# Nanobody design against the Activator of Hsp90 ATPase-like protein of Stackebrandtia endophytica

Target sequence: MTRPARHYGTFQPEEAVKPLELVSPRPGILEVRTVWRNQTTTMVTITDPDVHIDIQWADGWADNPASWRYAITNAALHLYRQGEVRICDG

Starting nanobody, numbered sequentially along the chain: QVQLVETGGGLVQAGGSLRLSCAASGNTLSIYYVGWYRQAPGKQRELVAAILSDGSTDYADSVQGRFTISRDNAKNAVYLQMNSLTPEDTAVYFCNALVITTGGRLLLYGYWGQGTQVTVSS

Structure prediction before any mutation:
């Protein structure tokens, strides 16, 4: 059975740069979100960023190279530690 | 608006060398990650080499020891030095970047357009 197409850092052709959103939907949870195929989607969830950092990549995004994934989570944690998190209570 | 510019592709004989450059237009962005990827006809895009803000690097097994990724922070540029090239290195090469702006936003530069063609003849 053929799996659906994977999320490989691809943007629509007219976009040169895509912002990623760092949000906290509730205490102890960080998400890195993007718009992919006109939908907001969560690429990665970071749990307990101040204590025991637990990183869970979403299916499709988890297949990107490890260095790329590490760069995104490290950048997200860097911004989190600087207070650059948007609080988002659905 | 900031864009990535790729240069350095071309035609080279087997055993030869090329240096690719990936530079951001503008000097105000902190580059957190640059990855070079390639895609040959009929094959999937693959990571070739990456460099992070702390200087750590990642290489595909097929290029380890032959390719070197490096950064020139003064020029806001990343280079891929490709030595001992073989016809199997023939592909379109693309760079991809992650930056953090002074406003604290994560920006992912996707590759758009044609890339830069590298052709290695025997």
């Amino acid at each position: 059975m053929t799996r659906p197409a994977r999320h490989y850092g691809t943007f629509q052709p007219e976009e040169a740069v895509k912002p990623l959103e760092l949000v906290s939907p509730r205490p102890g949870i960080l998400e890195v979100r993007t718009v992919w195929r006109n939908q907001t989607t969560t690429m990665v969830t970071i749990t307990d960023p101040d204590v025991h950092i637990d990183i869970q990549w979403a299916d499709g995004w988890a297949d990107n190279p490890a260095s790329w994934r590490y760069a995104i989570t490290n950048a997200a944690l860097h911004l989190y530690r600087q207070g650059e998190v948007r609080i988002c209570d659905g | 608006q900031v864009q990535l510019v790729e240069t350095g592709g071309g035609l080279v004989q087997a055993g030869g060398s090329l240096r690719l450059s990936c530079a951001a237009s503008g000097n105000t962005l902190s580059i957190y990650y640059v990855g070079w990827y390639r895609q040959a006809p009929g094959k999937q895009r693959e990571l070739v080499a990456a460099i992070l803000s702390d200087g750590s690097t990642d290489y595909a097994d097929s290029v380890q020891g032959r390719f070197t990724i490096s950064r020139d922070n003064a020029k806001n540029a990343v280079y891929l030095q490709m030595n001992s090239l073989t016809p199997e290195d023939t592909a379109v090469y693309f760079c991809n970047a992650l930056v953090i702006t002074t406003g604290g936003r994560l920006l992912l530069y996707g590759y758009w357009g044609q890339g830069t063609q590298v052709t290695v003849s025997s």

All structures here were modeled, and every effect on binding is a prediction drawn from them, not a measurement.

1. Y32N+L107I changed the nanobody's Tyr32 in CDR1, which lay against target Ala75, and Leu107 in CDR3, which touched target Val17 and Pro19. The variant was far inferior by the score. Asn32 had no stable partner, Ile107 kept only Pro19, and the binder shifted, pulling Leu98 off target Ala71 and Ile72. Loss of nonpolar packing at either site may have been responsible.

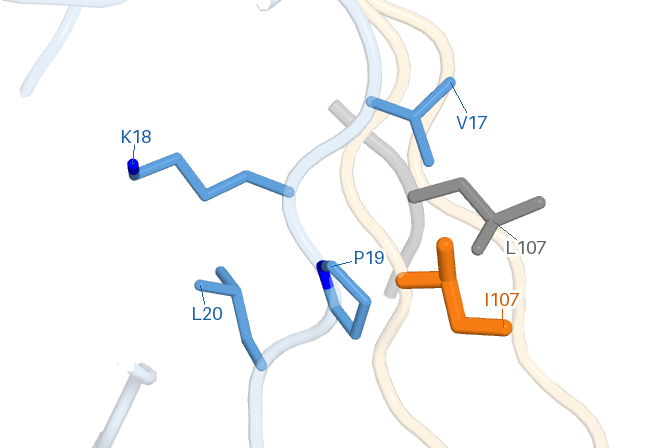
L107I near target Val17 and Pro19, with the old side chain gray, the new one orange and target residues blue. Dashes in these pictures mark polar contacts in a single prediction; some don't hold up in repeat predictions, and the text doesn't count them.

2. Y32F+L98G removed the hydroxyl from Tyr32, beside target Ala75, and the side chain from Leu98, which sat on target Ala71 and Ile72. The score placed this variant far below the parent sequence. No reliable binding mode was predicted. Glycine probably left a cavity over the target helix, though the hydroxyl may also have mattered.

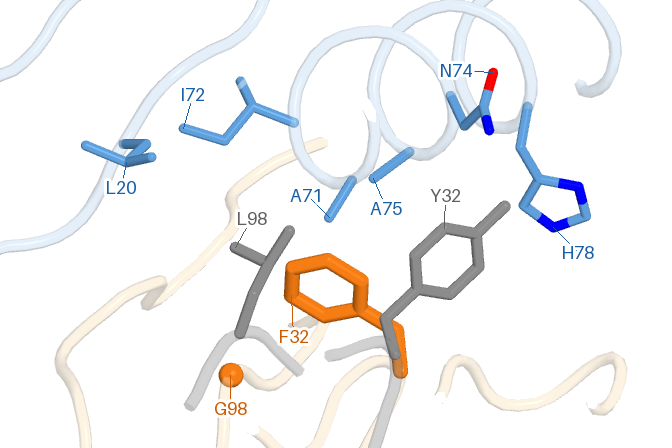
Y32F+L98G with target Ala71, Ile72 and Ala75.

3. I100E+L108M replaced Ile100, which covered target Ala75 and Leu79, and Leu108, which packed against target Phe11, Leu20 and Trp68 and shared a backbone hydrogen bond with Lys18. By the score the variant was about level with the parent sequence, which was kept. Glu100 retained Leu79, while Met108 touched Leu20 and Leu79 and moved its backbone bond to Leu20. The new packing may have offset what was lost.

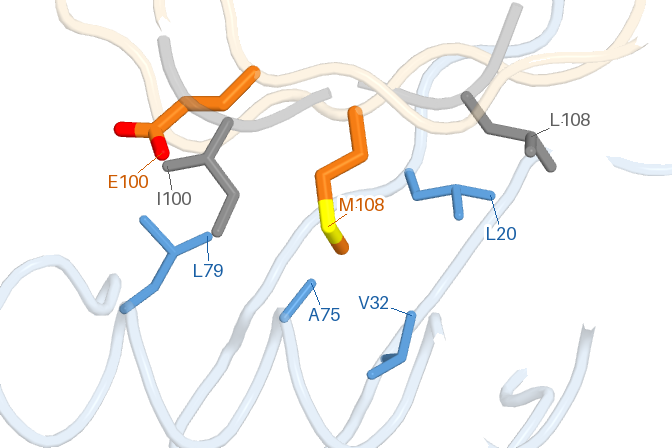
I100E+L108M with target Leu20, Ala75 and Leu79, the old binder overlaid on the new pose.

4. Y33N+L108F altered Tyr33, which rested on target Ser67, Trp68 and Ala71, and Leu108, which lay among target Phe11, Leu20 and Trp68. This pair proved far inferior by the score, and the complex could not be modeled with confidence. Asparagine lacks tyrosine's broad face and phenylalanine is bulkier than leucine, so either could have spoiled the fit.

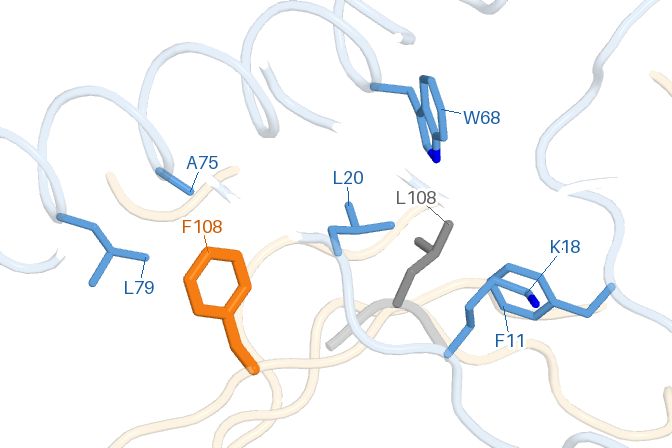
L108F with target Phe11, Leu20 and Trp68, the variant overlaid on the parent's pose.

5. L108S+Y109F changed Leu108, with its contacts to target Phe11, Leu20 and Trp68, and Tyr109, which leaned on target Val17. The result was inferior by the score. Ser108 kept the backbone bond to target Lys18 and still touched Leu20 but no longer reached the aromatic residues. Since Phe109 still met Val17, the small, polar serine was the likelier cause.

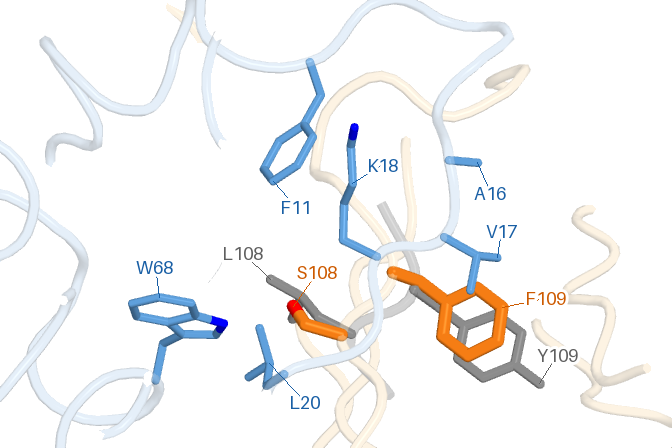
L108S+Y109F with target Phe11, Val17, Leu20 and Trp68.

6. Y33H+Y109V substituted Tyr33, on target Ser67, Trp68 and Ala71, and Tyr109, on target Val17. By the score it was much inferior to the parent sequence. Val109 kept Val17, but His33 held only Trp68. The binder moved, and its Leu52 left target Tyr70 for Tyr8 and Pro65. Histidine may have been too small to cover the same stretch of helix.

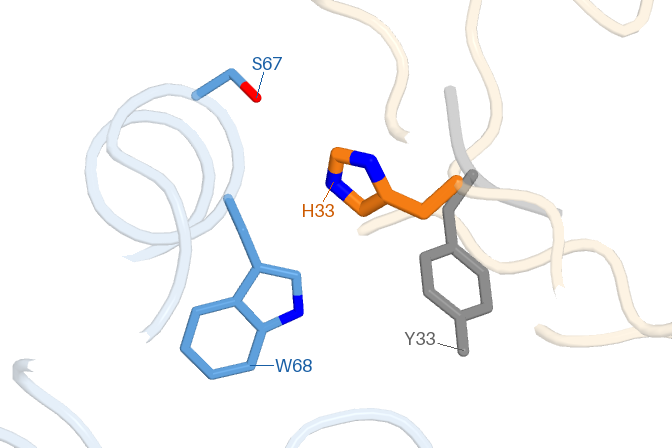
Y33H with target Ser67 and Trp68, the old binder overlaid on the new pose.

7. N96L+G104Y exchanged Asn96, hydrogen-bonded to target Trp68, and Gly104, which only grazed target Leu79 and Glu84. The variant came out far inferior by the score and had no dependable pose. Leucine cannot make that side-chain bond, and tyrosine may have restricted a loop that relied on glycine's flexibility; the two effects could not be separated.

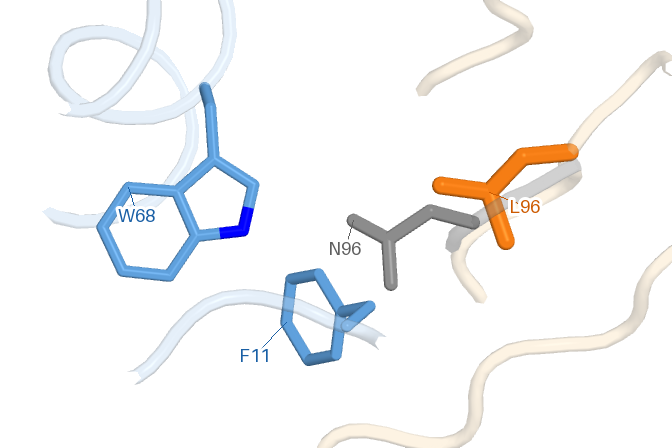
N96L with target Phe11 and Trp68.

8. R105K+G110D changed Arg105, which brushed target Pro19, and Gly110, whose backbone bonded to target Ala16. This variant was superior by the score and became the parent sequence. Lys105 made no lasting contact, but CDR3 slid along the target strand. Asp110 now touched Leu20 and paired its backbone with Lys18, and Leu108 took over the Leu20 backbone bond from Leu106. An acid beside the positive Lys18 may have favored this register, although neither mutation was tested alone.

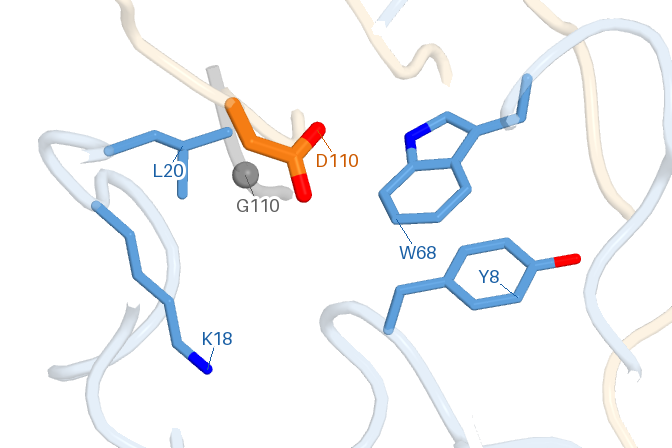
G110D with target Lys18 and Leu20, the old binder overlaid on the new pose.

9. L108W+D110Y put aromatic rings in place of Leu108, now on target Leu20, Ala75 and Leu79, and Asp110, paired with target Lys18. The score rated it inferior. CDR3 slipped back to its earlier register, with the backbone of Trp108 bonded to Lys18 and that of Tyr110 to target Ala16. Trp108 also reached target Trp61 and Trp68, but this packing apparently did not make up for losing the aspartate and the newer pairing.

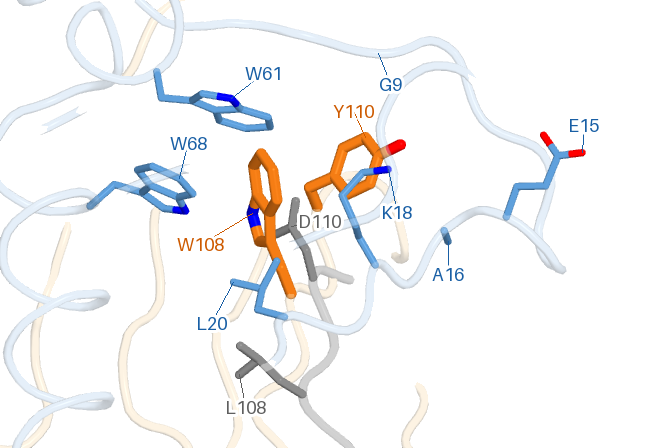
L108W+D110Y with target Ala16, Lys18, Trp61 and Trp68, the old binder overlaid on the new pose.

10. D58K+N96Y replaced Asp58 in CDR2, hydrogen-bonded to target Ser67, and Asn96, by then only marginally touching target Trp68. The variant was inferior to the parent sequence by the score. Lys58 stayed against Ser67 without the hydrogen bond. Tyr96 packed on Trp68 and bonded to it, but Asp110 and Trp112 lost their backbone bonds to target Lys18 and Ala16. The lost bonds probably outweighed the gain.

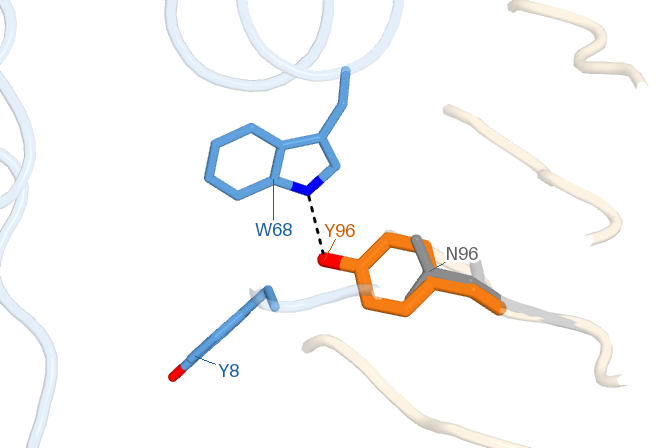
N96Y with target Tyr8 and Trp68.

11. L52Y+D110E enlarged Leu52, which lay on target Tyr70, and lengthened Asp110, which touched target Leu20 and paired with Lys18. A far inferior score followed. Tyr52 hardly reached Tyr70, and Asp58 came away from target Ser67. Glu110 gave up Lys18 for target Tyr8 and Trp68. Keeping the negative charge was not enough, which suggested that side-chain size mattered at one or both positions.

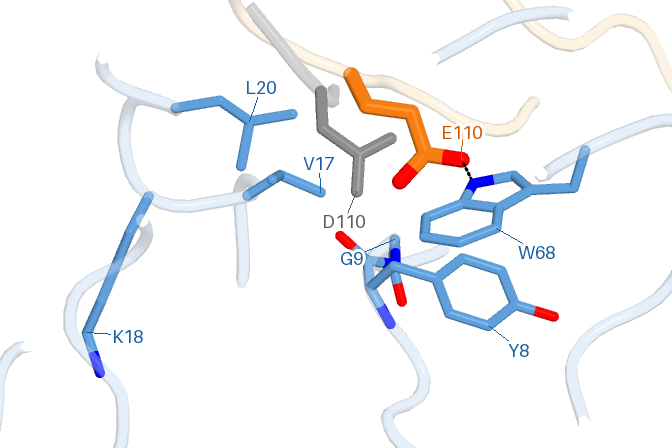
D110E with target Tyr8, Lys18, Leu20 and Trp68.

12. Y33K+L108F mutated Tyr33, against target Ser67, Trp68 and Ala71, and Leu108, against target Leu20, Ala75 and Leu79. By the score this was far inferior, and no trustworthy complex emerged. A flexible, charged lysine seemed a poor substitute for a ring on this largely nonpolar patch. As in variant 4, however, the effect of Phe108 could not be distinguished from the loss of Tyr33.

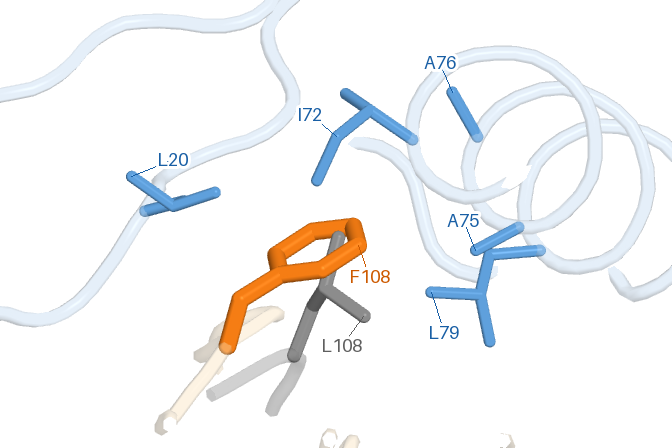
L108F with target Leu20, Ala75 and Leu79.

13. L98I+L106P changed Leu98, on target Ala71 and Ile72, and Leu106, on target Leu79 and Glu84. The variant was superior by the score, and both mutations were carried forward in the parent sequence. Ile98 traded Ala71 for target Trp68, Pro106 kept leucine's partners, and Leu108 lost target Ala75. These contacts did not clearly explain the gain. Isoleucine may have fitted the helix better, or proline may have stiffened the loop in a useful shape.

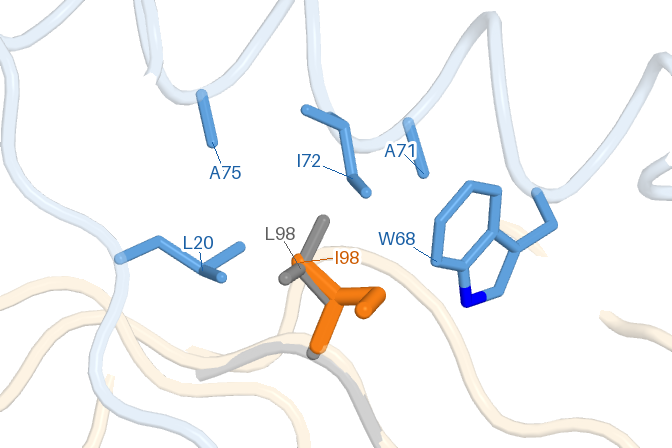
L98I with target Trp68, Ala71 and Ile72.

14. I98W+Y111F replaced Ile98, which met target Trp68 and Ile72, and Tyr111, which touched target Val17. It scored as far inferior. Trp98 kept both partners and reached target Tyr8, Val17 and Leu20, but Phe111 had no consistent contact. The binder shifted, and its framework residue Arg45 lost target Phe11 and a salt bridge to Glu15. The large indole probably pushed the interface out of alignment.

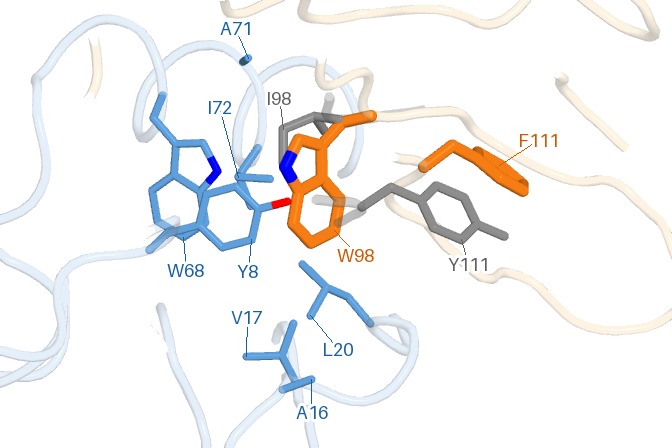
I98W+Y111F with target Tyr8, Val17, Trp68 and Ile72.

15. Y33I+L52Y changed Tyr33, on target Ser67, Trp68 and Ala71, and Leu52, on target Tyr70. The parent sequence remained far superior by the score. Ile33 touched only Ala71, Tyr52 skimmed target Tyr70 and Asn74, and the displaced binder lost the Arg45 contacts with target Phe11 and Glu15. Nonpolar character alone seemed insufficient at position 33, though tyrosine also appeared to fit poorly at 52.

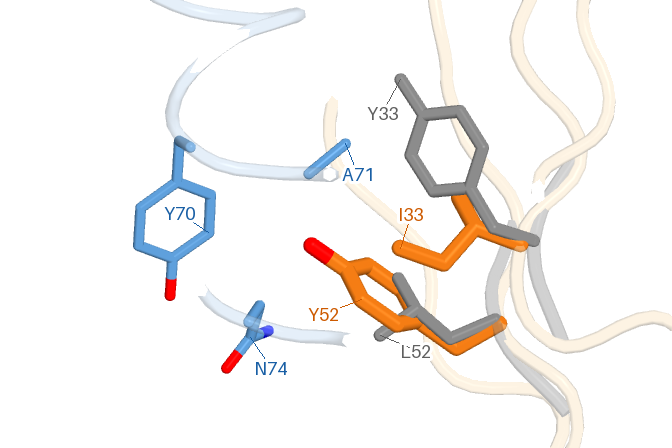
Y33I+L52Y with target Tyr70, Ala71 and Asn74, the old binder overlaid on the new pose.

16. I100L+Y109M substituted Ile100, over target Ala75 and Leu79, and Tyr109, over target Val17 and Pro19. This combination was inferior by the score. Leu100 kept both partners, whereas Met109 held only Val17. The pose moved, separating Tyr32 from target His78 and breaking the salt bridge between Arg45 and target Glu15. The ring at 109 may have helped to steady the binder on the strand.

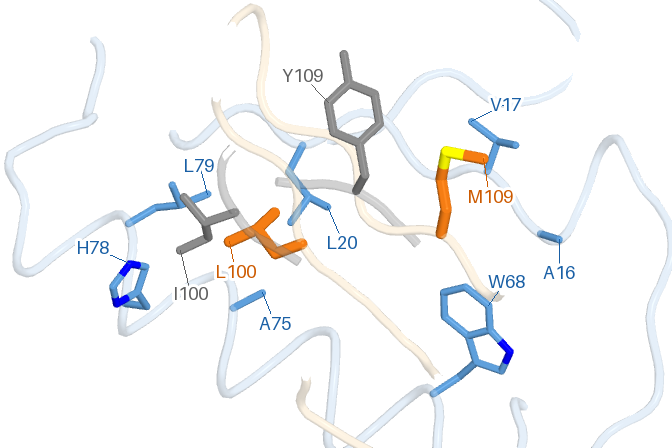
I100L+Y109M with target Val17, Ala75 and Leu79.

17. N96G+Y109S shortened Asn96, at the edge of target Trp68, and Tyr109, on target Val17 and Pro19. The score marked the variant as inferior. Gly96 had no persistent contact, Ser109 only brushed the target strand from Val17 to Leu20, and the Arg45 salt bridge to target Glu15 was lost. Removing the tyrosine's packing was the more evident cost, though glycine may also have loosened CDR3.

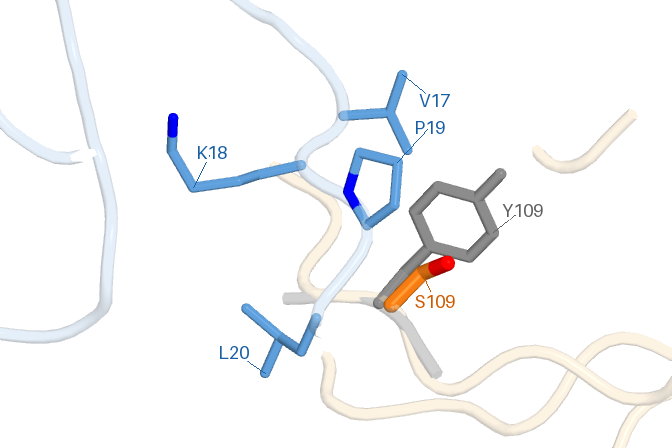
Y109S with target Val17, Lys18, Pro19 and Leu20.

The best design was variant 13, which carried L98I+R105K+L106P+G110D. It was far superior to the starting nanobody by the score, and its interface was predicted with confidence.

Final sequence: QVQLVETGGGLVQAGGSLRLSCAASGNTLSIYYVGWYRQAPGKQRELVAAILSDGSTDYADSVQGRFTISRDNAKNAVYLQMNSLTPEDTAVYFCNAIVITTGGKPLLYDYWGQGTQVTVSS

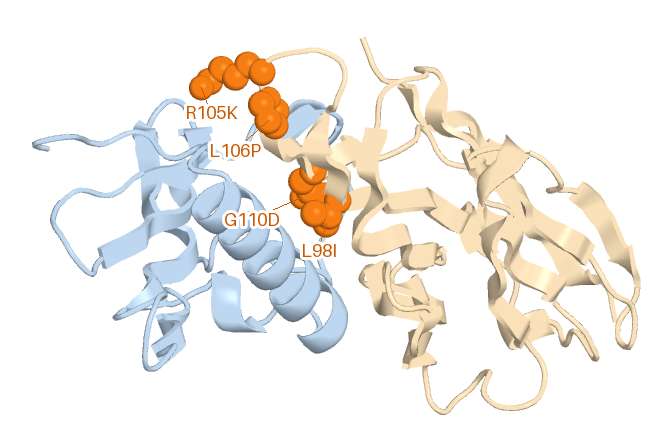
The final complex, with the target pale blue, the binder pale orange and the side chains that differ from the start as orange spheres.

The predictions favored a binder that paired with the target's strand while covering the neighboring helix. Along the strand, the backbones of binder Leu108, Asp110 and Trp112 bonded to target Leu20, Lys18 and Ala16, respectively. The preferred side chains were a short acid at 110, which formed a salt bridge with Lys18 in the final model, a medium-sized nonpolar residue at 108, and tyrosine at 109 over target Val17 and Pro19. In the framework, Arg45 packed on target Phe11 and formed a salt bridge with Glu15.

On the helix, the models favored tyrosines at binder positions 32 and 33, leucine at 52 against target Tyr70, and aspartate at 58 to bond with target Ser67. Compact nonpolar residues suited the rest: Ile98 on target Trp68 and Ile72, Ile100 on Ala75 and Leu79, and Pro106 on Leu79 and Glu84.

The predictions argued against replacing Tyr33, Asn96 or Tyr109, placing glycine or tryptophan at 98, and adding aromatic bulk at 52, 108 or 110. New contacts from large side chains did not pay when strand pairing or framework contacts were lost. Because every variant carried paired mutations, these preferences for single positions remained inferences.